# Designing an antibody Fv against an Exiguobacterium glyoxalase-family protein

The target is a glyoxalase/bleomycin resistance protein/dioxygenase from Exiguobacterium.

Target sequence: MKQIHHLCIQTTDYTASKTFYEHLGFELVQESPDFHSRAFNSWLKLGDFYIELQTNKVDETLTSYTKHTAGPVHFALYVDDLQAEVARLEQLGIPFLPKHGGNIYFVVDGHLSKLKAPEGTIIELRDTWTIKE

Starting Fv, numbered sequentially along each chain: VH: EVQLQESGPSLVKPSQTLSLTCSVTGDSEVADYISWIRKFPGNKLEYMGYILYDGETDYHPSLKSRISITRDTSKNQHYLQLSSVTTEDTATYYCANMVKDYWGEGTLVTVSA VL: DIVLTQSPATLSVTPGDSVSLSCRASQSIETYLHWYQQKSHESPRLLIKYVKQLLSGIPSRFSGSGSGTDFTLSINSVETEDFGMYFCQQAYPAPVTFGGGTKLEIK

Computed backbone of the complex, before any changes:
Amino acid sequence: MKQIHHLCIQTTDYTASKTFYEHLGFELVQESPDFHSRAFNSWLKLGDFYIELQTNKVDETLTSYTKHTAGPVHFALYVDDLQAEVARLEQLGIPFLPKHGGNIYFVVDGHLSKLKAPEGTIIELRDTWTIKE
Amino acid sequence: EVQLQESGPSLVKPSQTLSLTCSVTGDSEVADYISWIRKFPGNKLEYMGYILYDGETDYHPSLKSRISITRDTSKNQHYLQLSSVTTEDTATYYCANMVKDYWGEGTLVTVSA
Amino acid sequence: DIVLTQSPATLSVTPGDSVSLSCRASQSIETYLHWYQQKSHESPRLLIKYVKQLLSGIPSRFSGSGSGTDFTLSINSVETEDFGMYFCQQAYPAPVTFGGGTKLEIK
Repeated sequence: MKQIHHLCIQTTDYTASKTFYEHLGFELVQESPDFHSRAFNSWLKLGDFYIELQTNKVDETLTSYTKHTAGPVHFALYVDDLQAEVARLEQLGIPFLPKHGGNIYFVVDGHLSKLKAPEGTIIELRDTWTIKE
Repeated sequence: EVQLQESGPSLVKPSQTLSLTCSVTGDSEVADYISWIRKFPGNKLEYMGYILYDGETDYHPSLKSRISITRDTSKNQHYLQLSSVTTEDTATYYCANMVKDYWGEGTLVTVSA
Repeated sequence: DIVLTQSPATLSVTPGDSVSLSCRASQSIETYLHWYQQKSHESPRLLIKYVKQLLSGIPSRFSGSGSGTDFTLSINSVETEDFGMYFCQQAYPAPVTFGGGTKLEIK
């Protein structure tokens, strides 16, 4: 059996990124300061999924994330009450990427909302789980 | 204090292009999502379209052949162009960030010979 | 396009009256309906989003209800500053559309 375990995310602003993912419901389960030349390497958990959140190594400079970089574009969280979750996140001041007149918009058979994390990661919130085959 | 201000000519002749500018001051995040809305005589509102921070646009289908929304990121200015106008295009034109609920004061444009 | 039909077109009341404004959608938009107020010579102002979510600073005398195709904006004990135009708006499928408006005026 194979199962998705985690996504590794680098940031230059650890506190901002950690706080952002905690606002999404991730729980910090391990925090390692001064880890292999990084100021921080941490694990956050939501359900059976982990984020490994790490700062750059002290002698490295990160290139800014853009949607024009080949590779991962976003990851998604399923939410059962998208309007309530978006309202909650709006009250927390979370940045959104709106479309079609709002922070929540209809696409094909469901609704989406997109967030921008401090390090530049795009997170999609969706109210539809099943992808029709 | 965030402010949106529409500017441009108040009188345009039929068949010409209506050109308006929206200037955003006080918060660059408001400029990342700008819509244009117009209010006709008789108080009917029409959503015209939007432009995002990355230049992506979406236009109301009834206007798609004649509308262009662009932006200058260095000036925090957004531009509306509506070609081939008729008297039916007489309206008060607003720029807005409808997500954050910031609206310009509106500018009346009259299309008349 | 989703057509939003507002009724009545005009509602004349005395301050202190309670009123209900109707918005009907041409097809189901679930709860993706918003309400705007526009006073004379002012820009539109968002009052309520997603049927029931009052924006910060909006008085609690405003409330919304409904789902699917039938929606109501209620004002409990109208105050003099409440007179003006009220529009419903949706973006459940694009494009964004507005209702034709209800004018709330002093009797």

All structures and binding effects here are predicted by computation, not measured in a laboratory.

## CDR-H2 and the light-chain loops

What happens with VH Asp58Gly/VL Glu30Arg? The modelled interface deteriorates, and the starting design stays. VL Arg30 forms a salt bridge with the target's Asp127, but VH Gly58 has no side chain to hydrogen bond with the target's His100. VH Tyr50 also loses its bond to the His100 backbone, so the new bridge may not repay these losses.

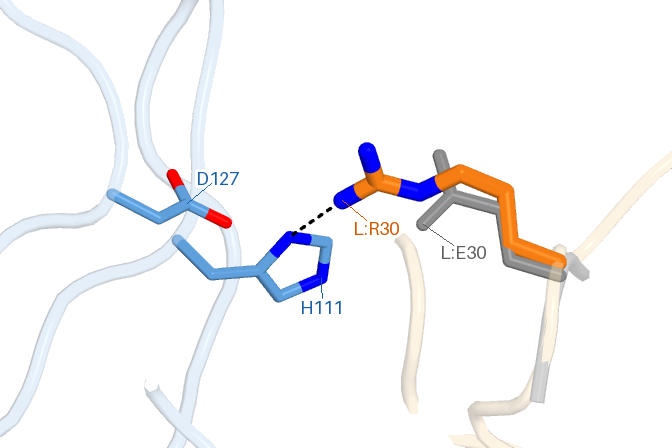
VL Glu30Arg near target His111 and Asp127, with the old side chain gray, the new one orange and target residues blue. In every panel, a dashed line is a polar contact in that particular model; the discussion ignores those that don't recur across predictions.

How does VH Leu52Asp/VL Ala94Thr compare? The modelled interface improves, making this mutant the best design so far. VH Leu52 only grazed target Pro98, whereas the aspartate forms a salt bridge with Lys99 in the same loop. VL Thr94 rests against His100 as alanine did, and VL Ala91 gains contact with Gly101. The charge pairing is a plausible cause, though neither substitution is tested alone.

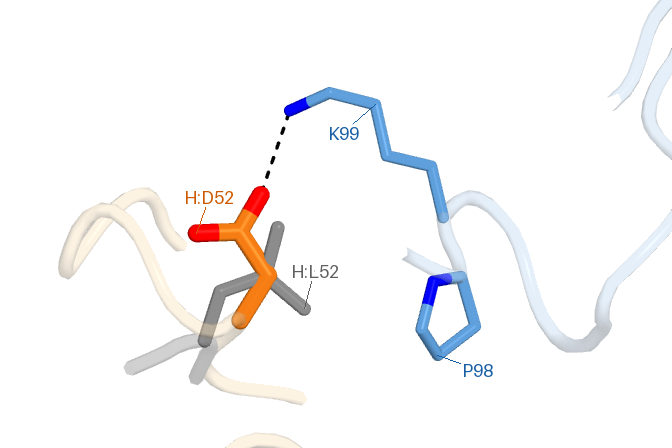
VH Leu52Asp beside target Pro98 and Lys99.

What does VH Tyr50Gln/Asp54Tyr do? The modelled interface holds about level, and the mutant is not kept. VH Gln50 preserves the packing on target Lys99 and His100 and the bond to the His100 backbone, though not the bond to its side chain. VH Tyr54 trades a salt bridge with Lys67 for packing on Lys67 and Leu97. VH Glu56 loses its bridge too, but new hydrogen bonds from VH Tyr33 and Tyr53 may compensate.

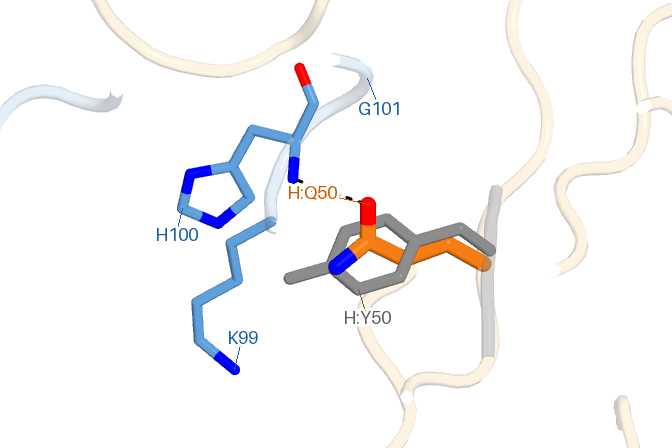
VH Tyr50Gln with target Lys99, His100 and Gly101.

## Around target Gln83, His111 and Lys99

What follows from VL Tyr32Arg/Tyr92Lys? The modelled interface deteriorates sharply, so both tyrosines stay. VL Tyr32 in CDR-L1 lay against target Gln83, Ile104 and His111, and arginine retains only a hydrogen bond to His111. VL Tyr92 in CDR-L3 covered Phe106 and His111, while lysine finds no stable contact. Flexible, charged chains seem poor replacements for rings on this partly hydrophobic surface.

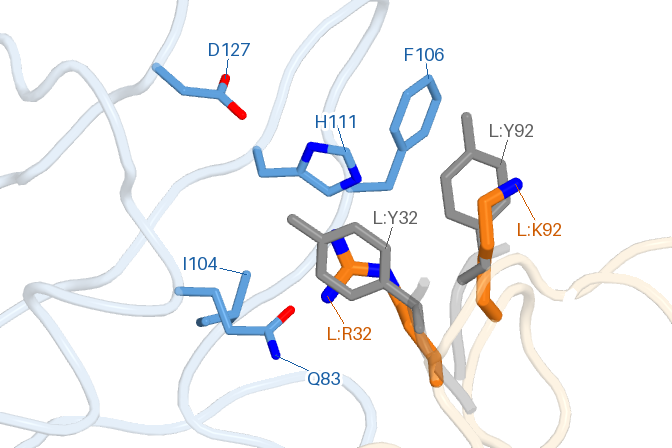
VL Tyr32Arg/Tyr92Lys with target Gln83, Ile104, Phe106 and His111.

How does VH Tyr50Lys/VL Tyr32Ile fare? It is dropped, because the modelled interface deteriorates markedly. VH Lys50 gives up the tyrosine's packing and hydrogen bonds, and brings positive charge near target Lys99. VL Ile32 only brushes Gln83 and His111, suggesting that hydrophobicity cannot stand in for the ring's reach.

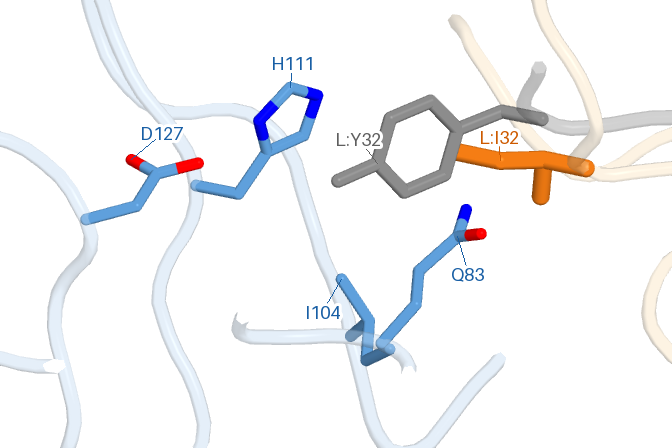
VL Tyr32Ile facing target Gln83, Ile104 and His111.

What is the effect of VH Asp54Glu alone? The modelled interface is essentially unchanged, and aspartate stays. The longer acid moves its salt bridge from target Lys67 to Lys99, while its backbone hydrogen bonds to Lys67. With two lysines within reach, one pairing appears about as good as the other.

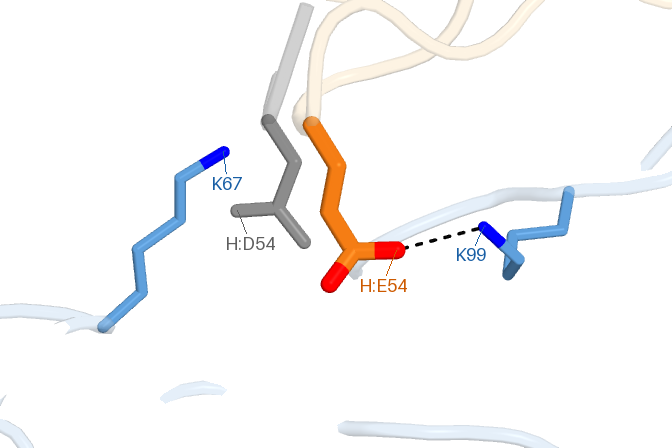
VH Asp54Glu with target Lys67 and Lys99.

And VL Thr31Tyr? The modelled interface deteriorates, so threonine remains. Its hydrogen bond to Gln83, on a target helix, gives way to ring packing on Gln83 and His111. VL Tyr32 and VL Tyr50 both lose their contact with Gln83, which suggests that the added bulk displaces its neighbours.

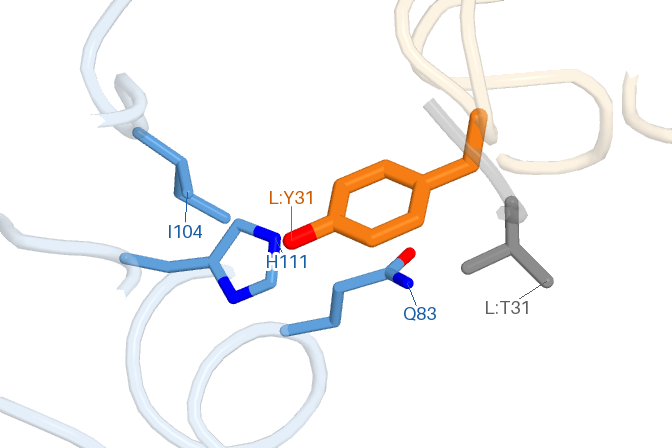
VL Thr31Tyr beside target Gln83, Ile104 and His111.

## The target's 97–104 loop and its surroundings

What comes of VH Tyr33Glu/VL Tyr32Gln? The modelled interface deteriorates severely, and the mutant is discarded. VH Tyr33 in CDR-H1 lay on target Pro98 and bonded to the Gly101 backbone, while VL Tyr32 spanned Gln83, Ile104 and His111. Losing a ring from each chain may remove too much support, but the mutant cannot be placed reliably, so its contacts are unknown.

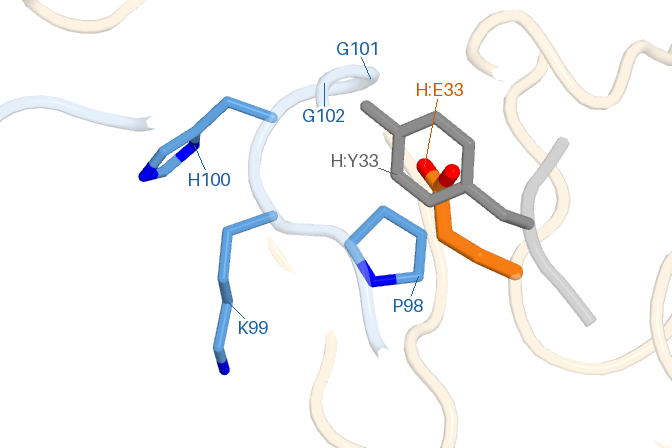
VH Tyr33Glu with target residues Pro98 to Gly102.

Where does VH Tyr33Gly/Val99Ile lead? The modelled interface deteriorates, and neither substitution is kept. In CDR-H3, VH Ile99 extends valine's contacts with target Pro98 and Gly102 to Gly101 and Asn103. VH Gly33, however, makes no lasting contact. The extra aliphatic packing probably cannot replace the tyrosine's ring and hydrogen bond.

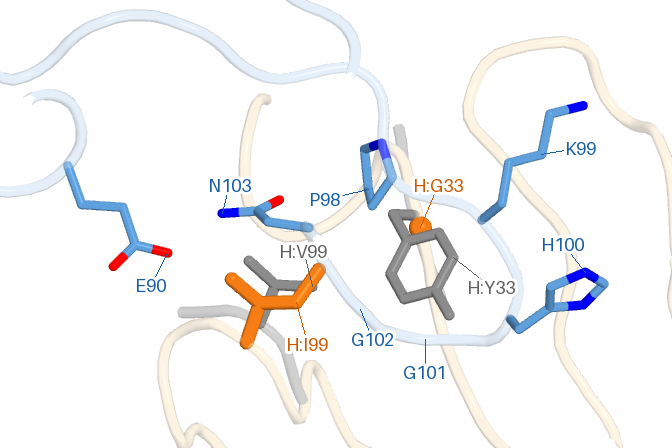
VH Tyr33Gly/Val99Ile along the target loop from Pro98 to Asn103.

What about VH Tyr50Phe/VL Tyr32Leu? The modelled interface deteriorates, leaving the best design so far in place. Without a hydroxyl, VH Phe50 touches target His100 but makes no hydrogen bonds to it, and it loses Lys99. VL Leu32 reaches only Ile104. Both positions lose polar bonds and packing, so either could be responsible.

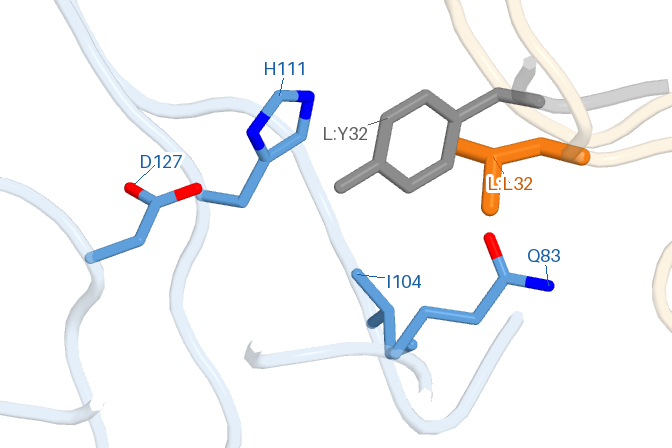
VL Tyr32Leu with target Gln83, Ile104 and His111.

How does VH Val99Tyr/VL Ala91Asn turn out? The mutant is set aside, as the modelled interface deteriorates. VH Tyr99 touches the same target residues as valine, Pro98 and Gly102. VL Asn91 exchanges packing on Gly101 for a bond to the Ile104 backbone, and VL Tyr32 loses its bond to His111. Crowding is possible, but the contacts do not clearly explain the result.

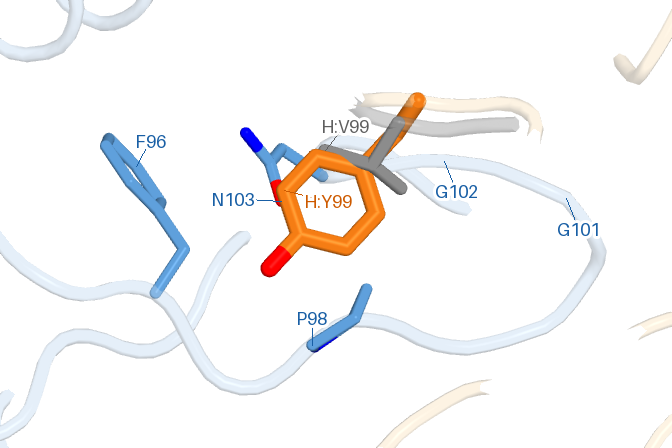
VH Val99Tyr near target Pro98 and Gly102.

What results from VH Tyr50His/VL Thr94Ala? The modelled interface deteriorates, and both are rejected. The shorter VH His50 still lies against target His100 but loses the hydrogen bonds and the Lys99 contact. VL Ala94 no longer holds contact with His100, so the grip on this histidine seems to loosen from both chains.

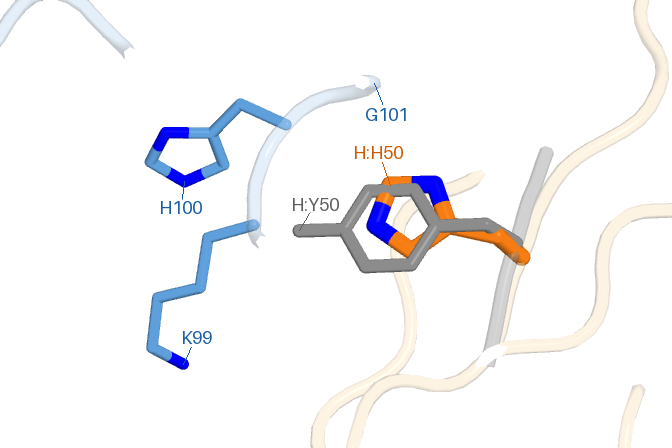
VH Tyr50His beside target Lys99, His100 and Gly101.

What does VH Tyr33Trp/VL Gln53Leu bring? The modelled interface deteriorates, so the earlier residues stay. VH Trp33 covers target Pro98 and Gly101 but lacks tyrosine's bond to the Gly101 backbone. In CDR-L2, VL Leu53 gives up a bond to the Gln83 backbone and just skims Ala87. Greater hydrophobicity apparently fails to offset the lost hydrogen bonds.

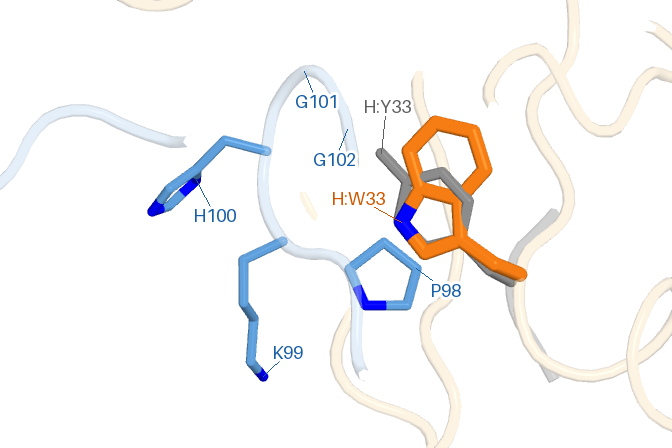
VH Tyr33Trp over target Pro98 and Gly101.

How does the complex respond to VH Asp52Glu/VL Tyr32Lys? The modelled interface deteriorates greatly, and the mutant is abandoned. The substitutions lengthen the acid that paired with target Lys99 and remove the ring that covered Gln83, Ile104 and His111. No trustworthy arrangement emerges to show new contacts. Earlier mutants make the lost ring a suspect, without clearing the glutamate.

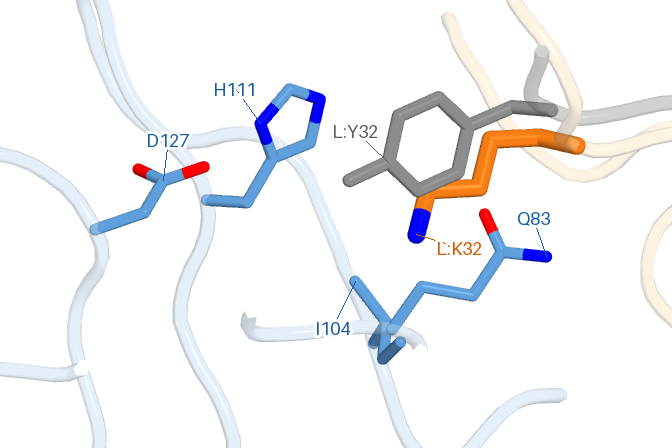
VL Tyr32Lys with target Gln83, Ile104 and His111.

## The target's helix and strand residues

What happens with VL Lys49His/Tyr50His? The modelled interface deteriorates, and the pair is not carried forward. The framework residue VL Lys49 formed a salt bridge with the target's helical Glu90, which the shorter, mostly neutral histidine scarcely reaches. VL His50 keeps tyrosine's contact with Gln83 but loses Ile104. Both losses may contribute.

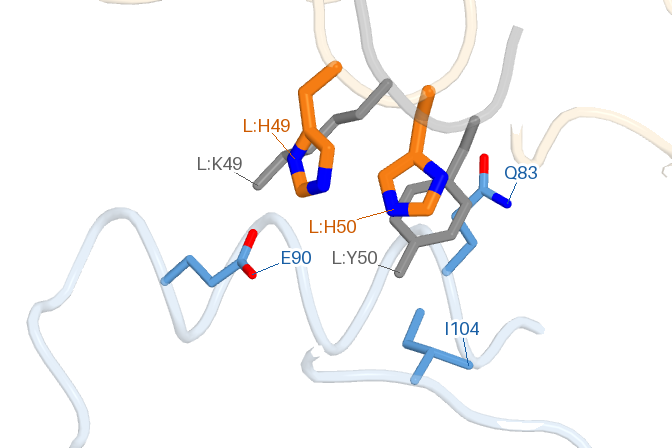
VL Lys49His/Tyr50His with target Gln83, Glu90 and Ile104.

How does VH Ser35Asp/VL Tyr92Phe compare? The modelled interface improves, and this becomes the best design so far. VL Phe92 packs on target Phe106 and His111 as tyrosine did, so the hydroxyl looks dispensable. VH Asp35 lightly touches Gly101, where serine made no stable contact. VH Tyr33 gains Lys99 packing and a bond to the His100 backbone, which VH Tyr50 loses. This rearrangement may help, but neither substitution can be credited separately.

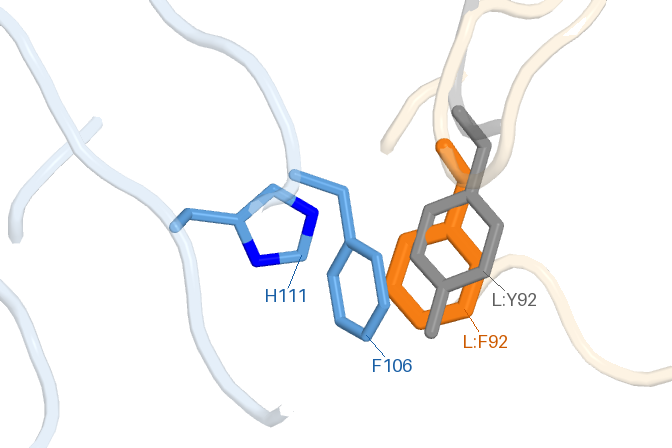
VL Tyr92Phe against target Phe106 and His111.

What does VL Pro93Arg do? The modelled interface improves, and the substitution is kept. Proline made no persistent contact, whereas arginine, whose long chain and flat charged tip suit aromatic rings, takes over target Phe106 from VL Phe92. VH Asp35 and VH Tyr47 also gain bonds to the Gly101 backbone, so part of the benefit may come from a shift in how the Fv sits.

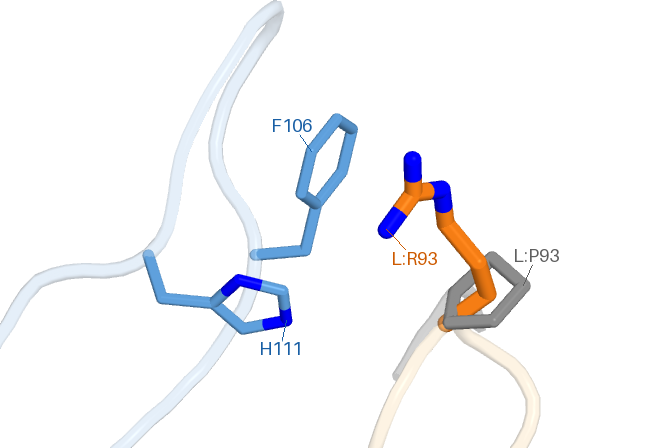
VL Pro93Arg with target Phe106 and His111.

## The whole interface

The best design overall carries VH Ser35Asp/Leu52Asp and VL Tyr92Phe/Pro93Arg/Ala94Thr. Its modelled interface is confidently predicted and greatly improved over the start.

Final sequence: VH: EVQLQESGPSLVKPSQTLSLTCSVTGDSEVADYIDWIRKFPGNKLEYMGYIDYDGETDYHPSLKSRISITRDTSKNQHYLQLSSVTTEDTATYYCANMVKDYWGEGTLVTVSA VL: DIVLTQSPATLSVTPGDSVSLSCRASQSIETYLHWYQQKSHESPRLLIKYVKQLLSGIPSRFSGSGSGTDFTLSINSVETEDFGMYFCQQAFRTPVTFGGGTKLEIK

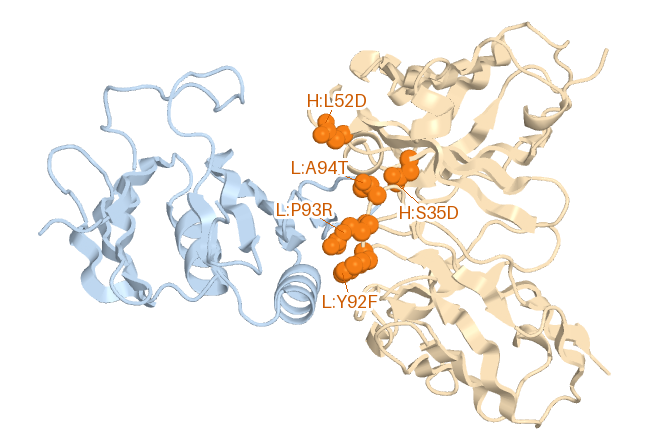
The final complex, with the target pale blue, the binder pale orange and side chains that differ from the start as orange spheres.

The predictions favor a binder that wraps the target's loop from Pro98 to Gly102 with packing and backbone hydrogen bonds. VH Tyr33, Asp35, Tyr47, Tyr50 and Val99 do this, with VL Thr94 against His100. Acids at VH 52, 54 and 56 meet target Lys99 and Lys67, and VH 54 also tolerates glutamate.

On the other side, they favor tyrosines at VL 32 and 50 over target Gln83 and Ile104, and a small polar residue at VL 31. VL Lys49 pairs with Glu90, an aromatic ring at VL 92 covers His111, and VL Arg93 lies on Phe106.

They argue against added bulk at VL 31 and against trading hydrogen bonds for hydrophobic contact alone. Every mutant replacing VL Tyr32 or VH Tyr33 fares worse, though each carries a second substitution, so these rings are safest left in place.